# A nanobody against the helix and strand of a DUF2787 protein

The surface this nanobody covers, on a DUF2787 family protein from Psychromonas, takes in the end of a helix, the loop after it, and an acidic loop and strand near the C-terminus. Every structure and outcome described here is computed, and none comes from a binding experiment.

Target sequence: MNIKLNKSSLNVSSKLLKQLNKQIELNGVTDEDSEITINFRDLSYSAKEGGYHPVEISMRKDLFTSNWDLLYITDFAFYGLHYPELCMEFDFNFELKAFFMINCGSRSLSDSEVKGFYKLWQTSFISSLESDVFDEIEVSSY

Starting nanobody: DVQLQESGGGLVQAGGSLRLSCAASGSISSFKIMGWWRQAPGKEREFVARILKNGDTKLADSVKGRFTISIDSAENTLALQMNRLKPEDTAVYYCFAYRSSVYWGQGTQVTVSS

A model of the two together, with the target as the first chain:
């Protein structure tokens, strides 16, 4: 199965959608599913050694159009001096139309600086996918 | 370039069993996802099963409880155990493997007679 996305507040690249559809297809997601979450991990990423941050992308089927809506795109990073923990670093929340960043207030997805950051992030994330940096990709659907 | 070779297909009576195997050039543990698709005459390809590097499995609803996907570490192969076969399972079965690109085998014919 391949999905189409409804228009959103941010310009989602066709390259990104192609990468998401690859995972959807390889993991046997069907048109009976109504929600998909894809989690990308570099298992070598640690607070000490660094690495590629985990990314989670979630989508829900729009029952009226049969297209899908992005729910969120979340990046995670280790924070803390003595006992680092994996926390949300930033989140593009399409349901709330808001951008969240750790230790900051929210900003609108319509904000030009948020759109600029998304464009840079998306280019970098696509490059990471094409370079095979994530060694574990988990797909959940129901 | 990764090469995949399926084996174990053939003709079997309804209710019977077959075990398909998929051998890959190089280490099978290097793949993030391995699995099986099938295509019956005049039908679109359909997902059968996949196994993740961490051992998690998923099977299509149509084969759940009858088929088992596994990795055979001793033989360095992916396997599909097919039990209680039905005529509806008649198809060409394709192995696939993924790490940065998707690789497909040539397919093996499974025919289930009534």
């Amino acid at each position: 199965m391949n999905i189409k996305l409804n228009k959103s507040s941010l310009n989602v690249s066709s390259k990104l959608l192609k990468q998401l559809n690859k995972q959807i297809e390889l993991n046997g997601v069907t048109d009976e599913d109504s929600e998909i979450t894809i989690n990308f991990r570099d298992l070598s990423y640690s607070a000490k050694e660094g690495g590629y941050h985990p990314v989670e992308i979630s989508m829900r089927k729009d029952l009226f159009t049969s297209n899908w809506d992005l729910l969120y795109i979340t990046d995670f990073a280790f924070y803390g001096l003595h006992y680092p923990e994996l926390c949300m670093e930033f989140d593009f929340n399409f349901e709330l139309k808001a951008f969240f960043m750790i230790n900051c207030g929210s900003r609108s997805l319509s904000d030009s600086e948020v759109k600029g950051f998304y464009k840079l992030w998306q280019t970098s994330f696509i490059s990471s996918l094409e370079s095979d940096v994530f060694d574990e990709i988990e797909v959940s659907s129901y | 370039d990764v090469q995949l070779q399926e084996s174990g297909g053939g003709l079997v009576q309804a209710g019977g069993s077959l075990r398909l195997s998929c051998a890959a050039s190089g280490s099978i543990s290097s793949f993030k996802i391995m699995g099986w698709w099938r295509q019956a005459p005049g039908k679109e390809r359909e997902f059968v099963a996949r196994i993740l590097k961490n051992g998690d499995t998923k099977l299509a609803d149509s084969v759940k409880g009858r088929f088992t996907i596994s990795i055979d570490s001793a033989e360095n192969t992916l396997a599909l155990q097919m039990n209680r076969l039905k005529p509806e399972d008649t198809a060409v079965y394709y192995c696939f493997a993924y790490r940065s690109s998707v690789y497909w085998g040539q397919g093996t014919q499974v025919t289930v007679s009534s």

Residues are numbered sequentially along each chain, without an antibody numbering scheme. In the starting model, the binder's Ile33, Phe96, Tyr98 and Val102 gather around Leu26 on the target's helix. The binder's Phe47, Arg50 and Lys58 meet the target around Asn27, while its Lys32 pairs with the target's Asp132. Each variant is made from the best design so far, called the parent, and compared with it.

## CDR2 and the acidic strand

Changing binder lysine 53 to arginine leaves the prediction essentially level. The lysine has no stable partner, whereas the arginine hydrogen bonds to the backbone of the target's Asp135. An added bond need not improve a design, and the parent stays.

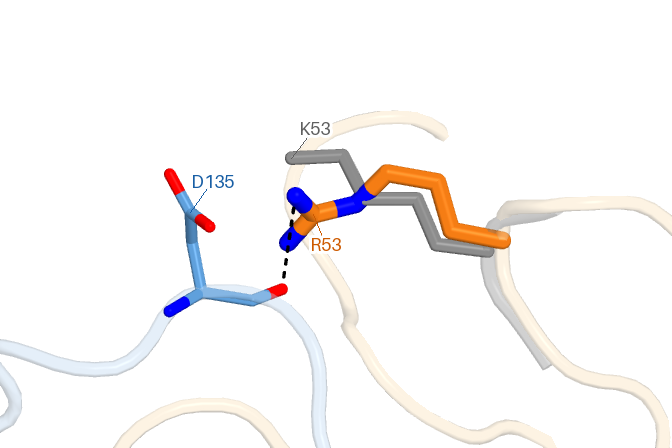
Lysine 53 to arginine beside target Asp135, with the old side chain gray, the new one orange and the target blue. Here and below, any dashes link polar atoms that lie close in one sampled model; a bond that most other predictions lack is treated as absent in the text.

Leucine 52 to tyrosine, lysine 53 to arginine and arginine 99 to threonine together bring a predicted gain. Leu52 only grazes the target's Asn27, but Tyr52 hydrogen bonds to it, lies against target Glu138 and bonds to the backbone of target Val139, bridging helix and strand. Arg53 again reaches target Asp135, and position 99 in CDR3 skims target Asp132 with either residue. The bridge is an appealing explanation, though this variant does not isolate it. All three replacements pass into the new parent.

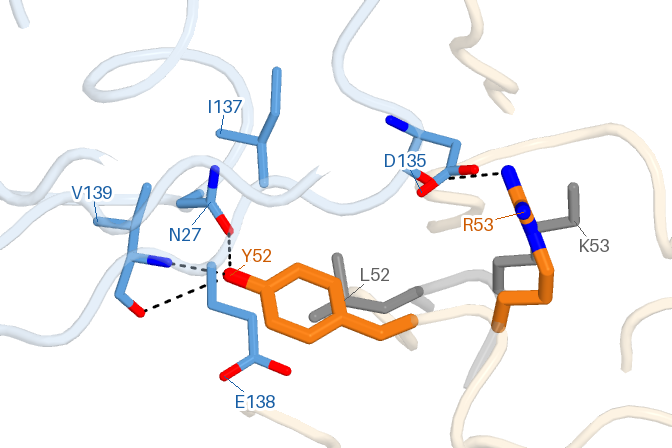
Leucine 52 to tyrosine and lysine 53 to arginine, with target Asn27, Asp135, Glu138 and Val139.

Combining tyrosine 52 to lysine, arginine 53 to lysine and aspartate 56 to serine causes a large predicted loss. Lys52 trades the bridge for a bond to the backbone of target Ile137, and Lys53 lets go of target Asp135. Ser56 removes a negative charge near the target's Glu138, but any relief appears to be outweighed.

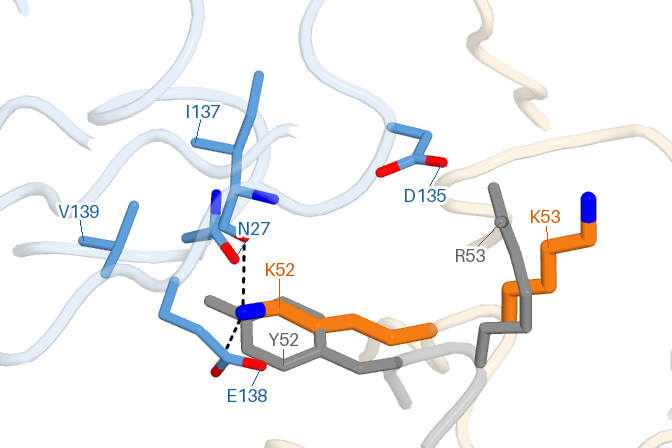
Tyrosine 52 to lysine and arginine 53 to lysine, with target Asn27, Asp135 and Ile137 to Val139.

## The helix and its neighbours

In CDR1, isoleucine 33 to leucine makes no appreciable predicted difference. Ile33 rests on the target's Leu26, while its differently branched isomer only brushes Leu26 and Asn27. Close packing here seems dispensable, and the parent is unchanged.

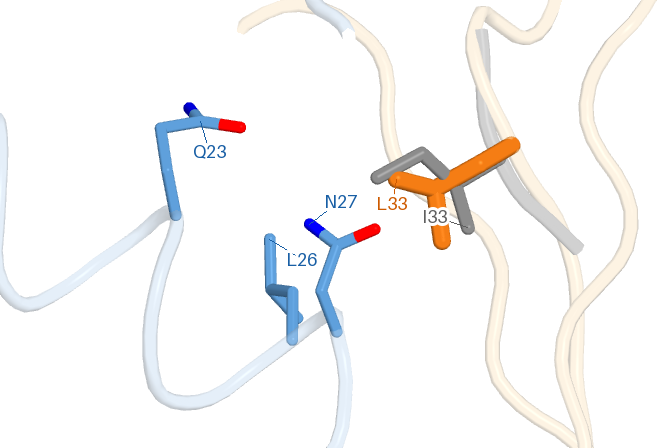
Isoleucine 33 to leucine, near target Gln23, Leu26 and Asn27.

In CDR3, tyrosine 98 to methionine produces a large predicted loss. Tyr98 lies against the target's Lys22 and Leu26 and hydrogen bonds to its Gln23; with methionine, the nanobody cannot be placed reliably. A flexible chain probably substitutes poorly for a flat ring with a polar tip.

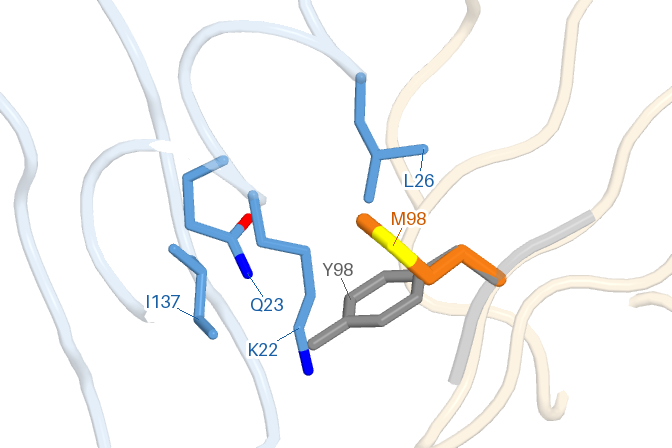
Tyrosine 98 to methionine, overlaid on the parent's pose, with target Lys22, Gln23 and Leu26.

Pairing tyrosine 52 to valine with threonine 99 to lysine gives a predicted loss. The short valine scarcely reaches target Asn27, and position 99 remains at the fringe of target Asp132. Binder Asn54 also loses its bond to target Glu138, and binder Lys58 its bond to the backbone of target Asn27. Replacements can thus disturb residues that are themselves unchanged.

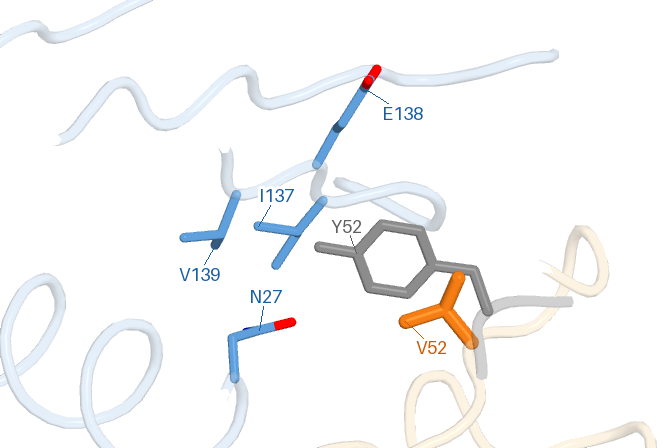
Tyrosine 52 to valine, with target Asn27, Glu138 and Val139.

When phenylalanine 96 to leucine accompanies tyrosine 98 to isoleucine, the predicted loss is large. Both parent rings touch the target's Leu26, and the variant has no dependable placement. Isoleucine cannot supply the tyrosine's bond to target Gln23, but this pair alone does not show which replacement is responsible.

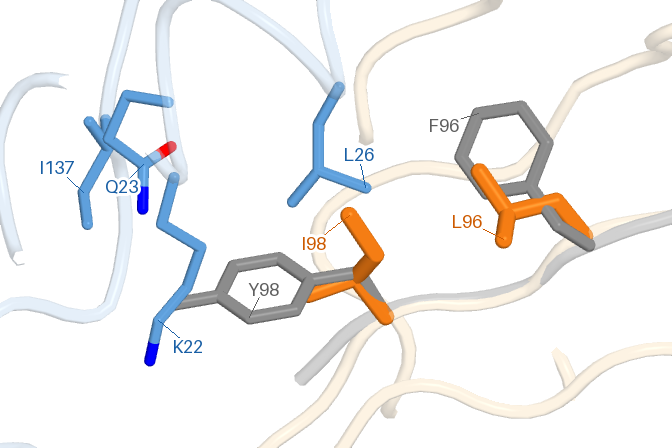
Phenylalanine 96 to leucine and tyrosine 98 to isoleucine, overlaid on the parent's pose, with target Lys22, Gln23 and Leu26.

## From the acidic loop to the end of the helix

Lysine 32 to leucine with phenylalanine 96 to methionine leads to a large predicted loss. In CDR1, Lys32 forms a salt bridge with the target's Asp132, bonds to its Phe134 backbone and leans on its Asp135. Leucine offers neither charge nor a side-chain donor, which may explain why no convincing complex emerges. The change beside target Leu26 could also contribute.

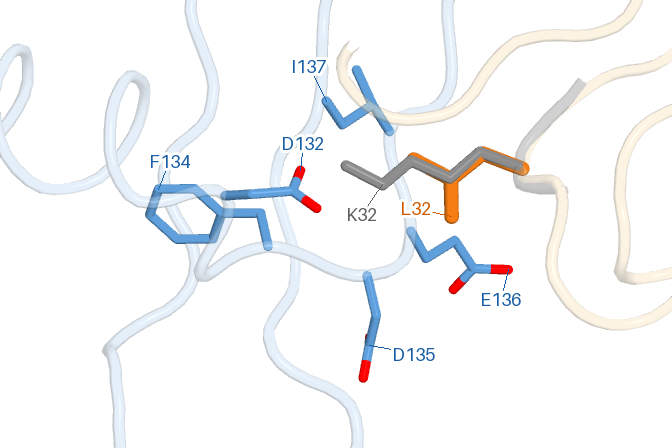
Lysine 32 to leucine, overlaid on the parent's pose, with target Asp132, Phe134 and Asp135.

Returning tyrosine 52 to leucine, with nothing else changed, yields a predicted loss. The contacts with target Glu138 and Val139 disappear, leaving a faint touch on target Asn27. This isolates Tyr52 as a contributor to the earlier gain.

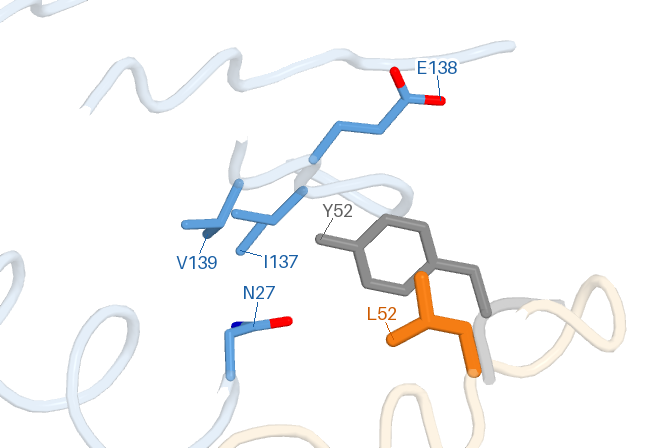
Tyrosine 52 to leucine, with target Asn27, Glu138 and Val139.

With tyrosine 52 to phenylalanine comes a large predicted loss. The ring survives, but the hydroxyl suited to bonding with target Asn27 and Val139 is gone, and the pose becomes uncertain. Perhaps a bulky ring that leaves polar groups unsatisfied is harder to accommodate than the smaller leucine or valine.

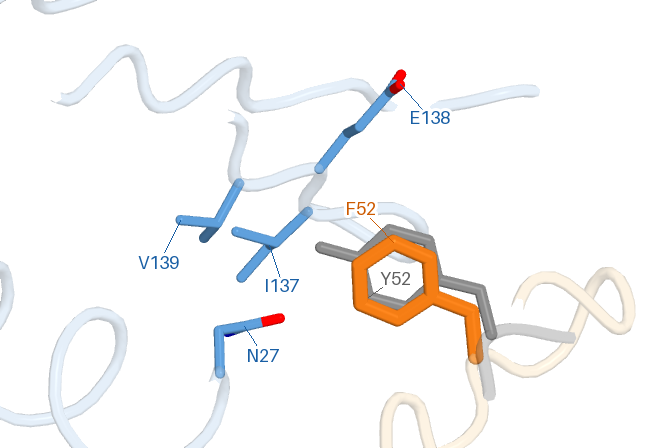
Tyrosine 52 to phenylalanine, with target Asn27, Glu138 and Val139.

A variant carrying lysine 32 to tyrosine and tyrosine 98 to aspartate shows a large predicted loss. It gives up both the charge that pairs with target Asp132 and the ring against target Lys22 and Leu26. No reliable pose results, and the two effects cannot be separated.

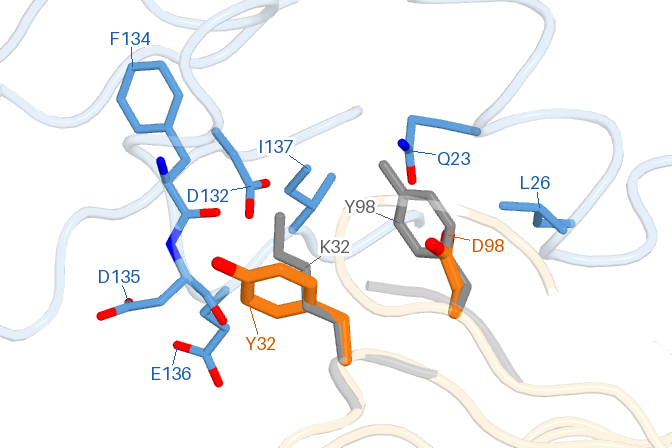
Lysine 32 to tyrosine and tyrosine 98 to aspartate, overlaid on the parent's pose, with target Gln23, Leu26, Asp132 and Asp135.

Lysine 58 to histidine, in CDR2, is enough for a large predicted loss. The parent's lysine hydrogen bonds to the target's backbone at Asn27 and Gly28 and to its Ser141. Histidine, shorter and mostly uncharged, probably cannot span these partners, and the nanobody's position is left unresolved.

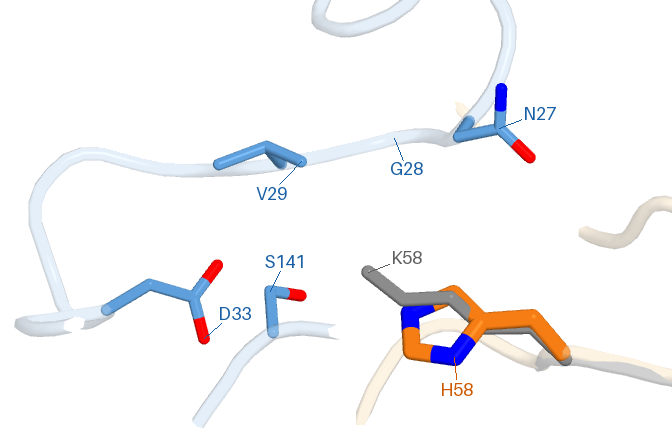
Lysine 58 to histidine, overlaid on the parent's pose, with target Asn27, Gly28 and Ser141.

## Around the target's Leu26 and Asn27

On its own, phenylalanine 96 to leucine delivers a predicted gain and becomes the parent. Both side chains sit against the target's Leu26, so the contacts do not explain the difference, although leucine may fit more comfortably. The result also points to Ile98 as the source of the loss when the two were combined.

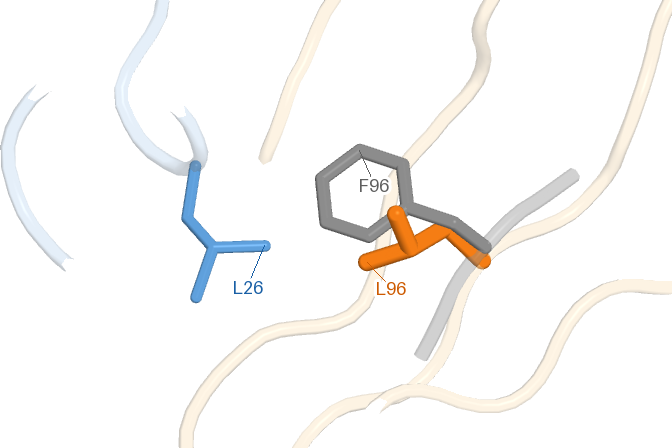
Phenylalanine 96 to leucine, beside target Leu26.

Arginine 50 to glutamine, arginine 53 to lysine and asparagine 54 to arginine add up to a large predicted loss. The parent's residues hydrogen bond to the target's Asn27, Asp135 backbone and Glu138, respectively. Without a trustworthy pose for the variant, no single replacement can be blamed.

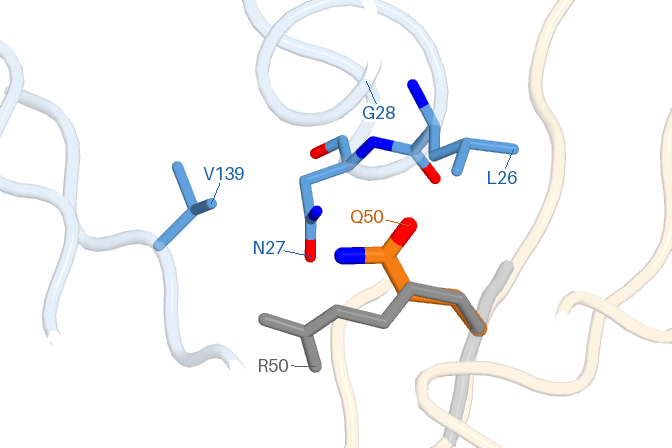
Arginine 50 to glutamine, overlaid on the parent's pose, with target Leu26, Asn27 and Gly28.

For lysine 32 to glycine, leucine 96 to serine and serine 100 to asparagine, the outcome is a large predicted loss. Glycine removes the salt bridge to target Asp132, serine puts a small polar group by target Leu26, and asparagine enlarges another neighbour of that aspartate. Any of these could underlie the poorly defined complex.

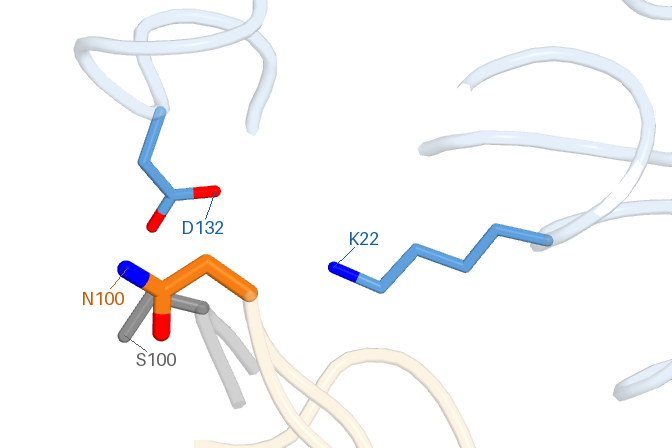
Serine 100 to asparagine, overlaid on the parent's pose, with target Lys22 and Asp132.

Isoleucine 33 to leucine joined with serine 101 to glutamate gives a predicted gain, and both are carried forward. Leu33 exchanges firm contact with target Leu26 for a light touch on Leu26 and Asn27, while position 101 in CDR3 has no lasting partner before or after. The contacts leave the gain unexplained. Leu33 was neutral in an earlier parent, but Glu101 is never tested alone, so the credit stays with the pair.

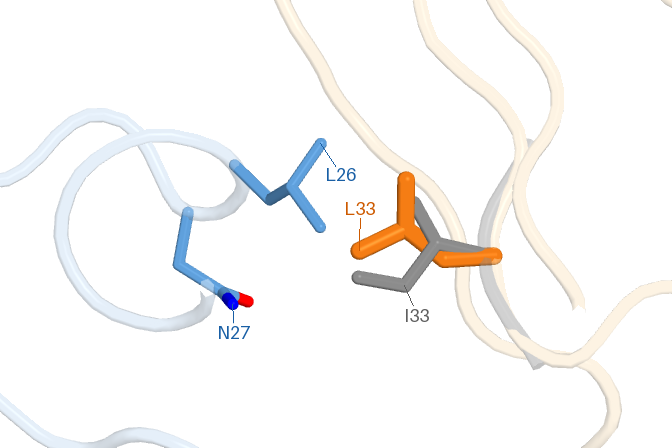
Isoleucine 33 to leucine, near target Leu26 and Asn27.

Arginine 50 to lysine results in a large predicted loss. Arg50 hydrogen bonds to the target's Asn27, and the lysine variant finds no secure placement despite keeping the charge. Arginine's reach and flat, hydrogen-donating head probably matter here.

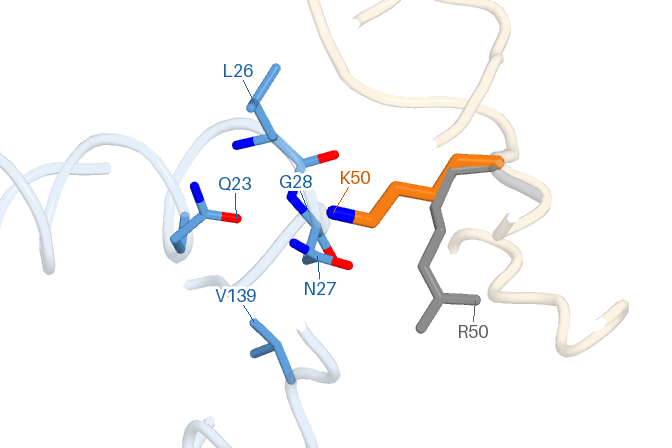
Arginine 50 to lysine, overlaid on the parent's pose, with target Leu26, Asn27 and Gly28.

## The whole interface

The best design overall differs from the start by Leu33, Tyr52, Arg53, Leu96, Thr99 and Glu101. It represents a large predicted gain, and its interface is modelled with confidence.

Final nanobody: DVQLQESGGGLVQAGGSLRLSCAASGSISSFKLMGWWRQAPGKEREFVARIYRNGDTKLADSVKGRFTISIDSAENTLALQMNRLKPEDTAVYYCLAYTSEVYWGQGTQVTVSS

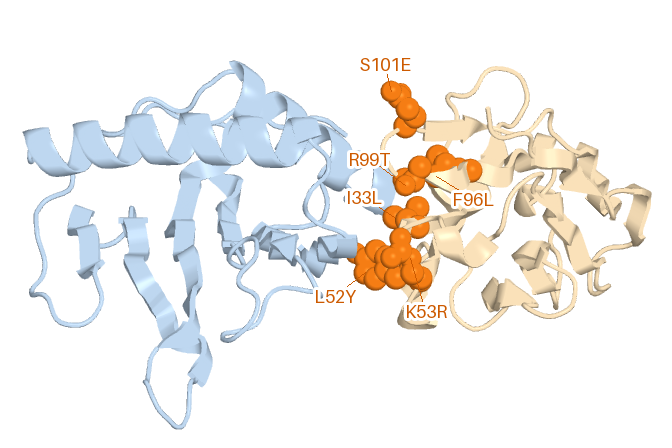
The final complex, with the target pale blue, the binder pale orange and the side chains that differ from the start as orange spheres.

Against the target's helix, the predictions favor hydrophobic cover for Leu26, with leucine preferred to phenylalanine at binder position 96 and tyrosine at 98 to reach target Gln23 as well. Around target Asn27, they favor long hydrogen-bonding side chains on the binder: arginine at 50, with tyrosine at 52 and lysine at 58 linking across to the strand. They also support keeping binder Lys32 opposite target Asp132 and binder Asn54 beside target Glu136 and Glu138, although neither is changed in isolation.

Binder positions 33 and 53 appear more tolerant, and the Arg53 backbone bond is not among the final model's main contacts. The predictions argue against removing the hydroxyl at 52, putting a nonaromatic chain at 98, or shortening the side chains at 50 and 58. On this surface, even replacements that look conservative can carry a large predicted loss.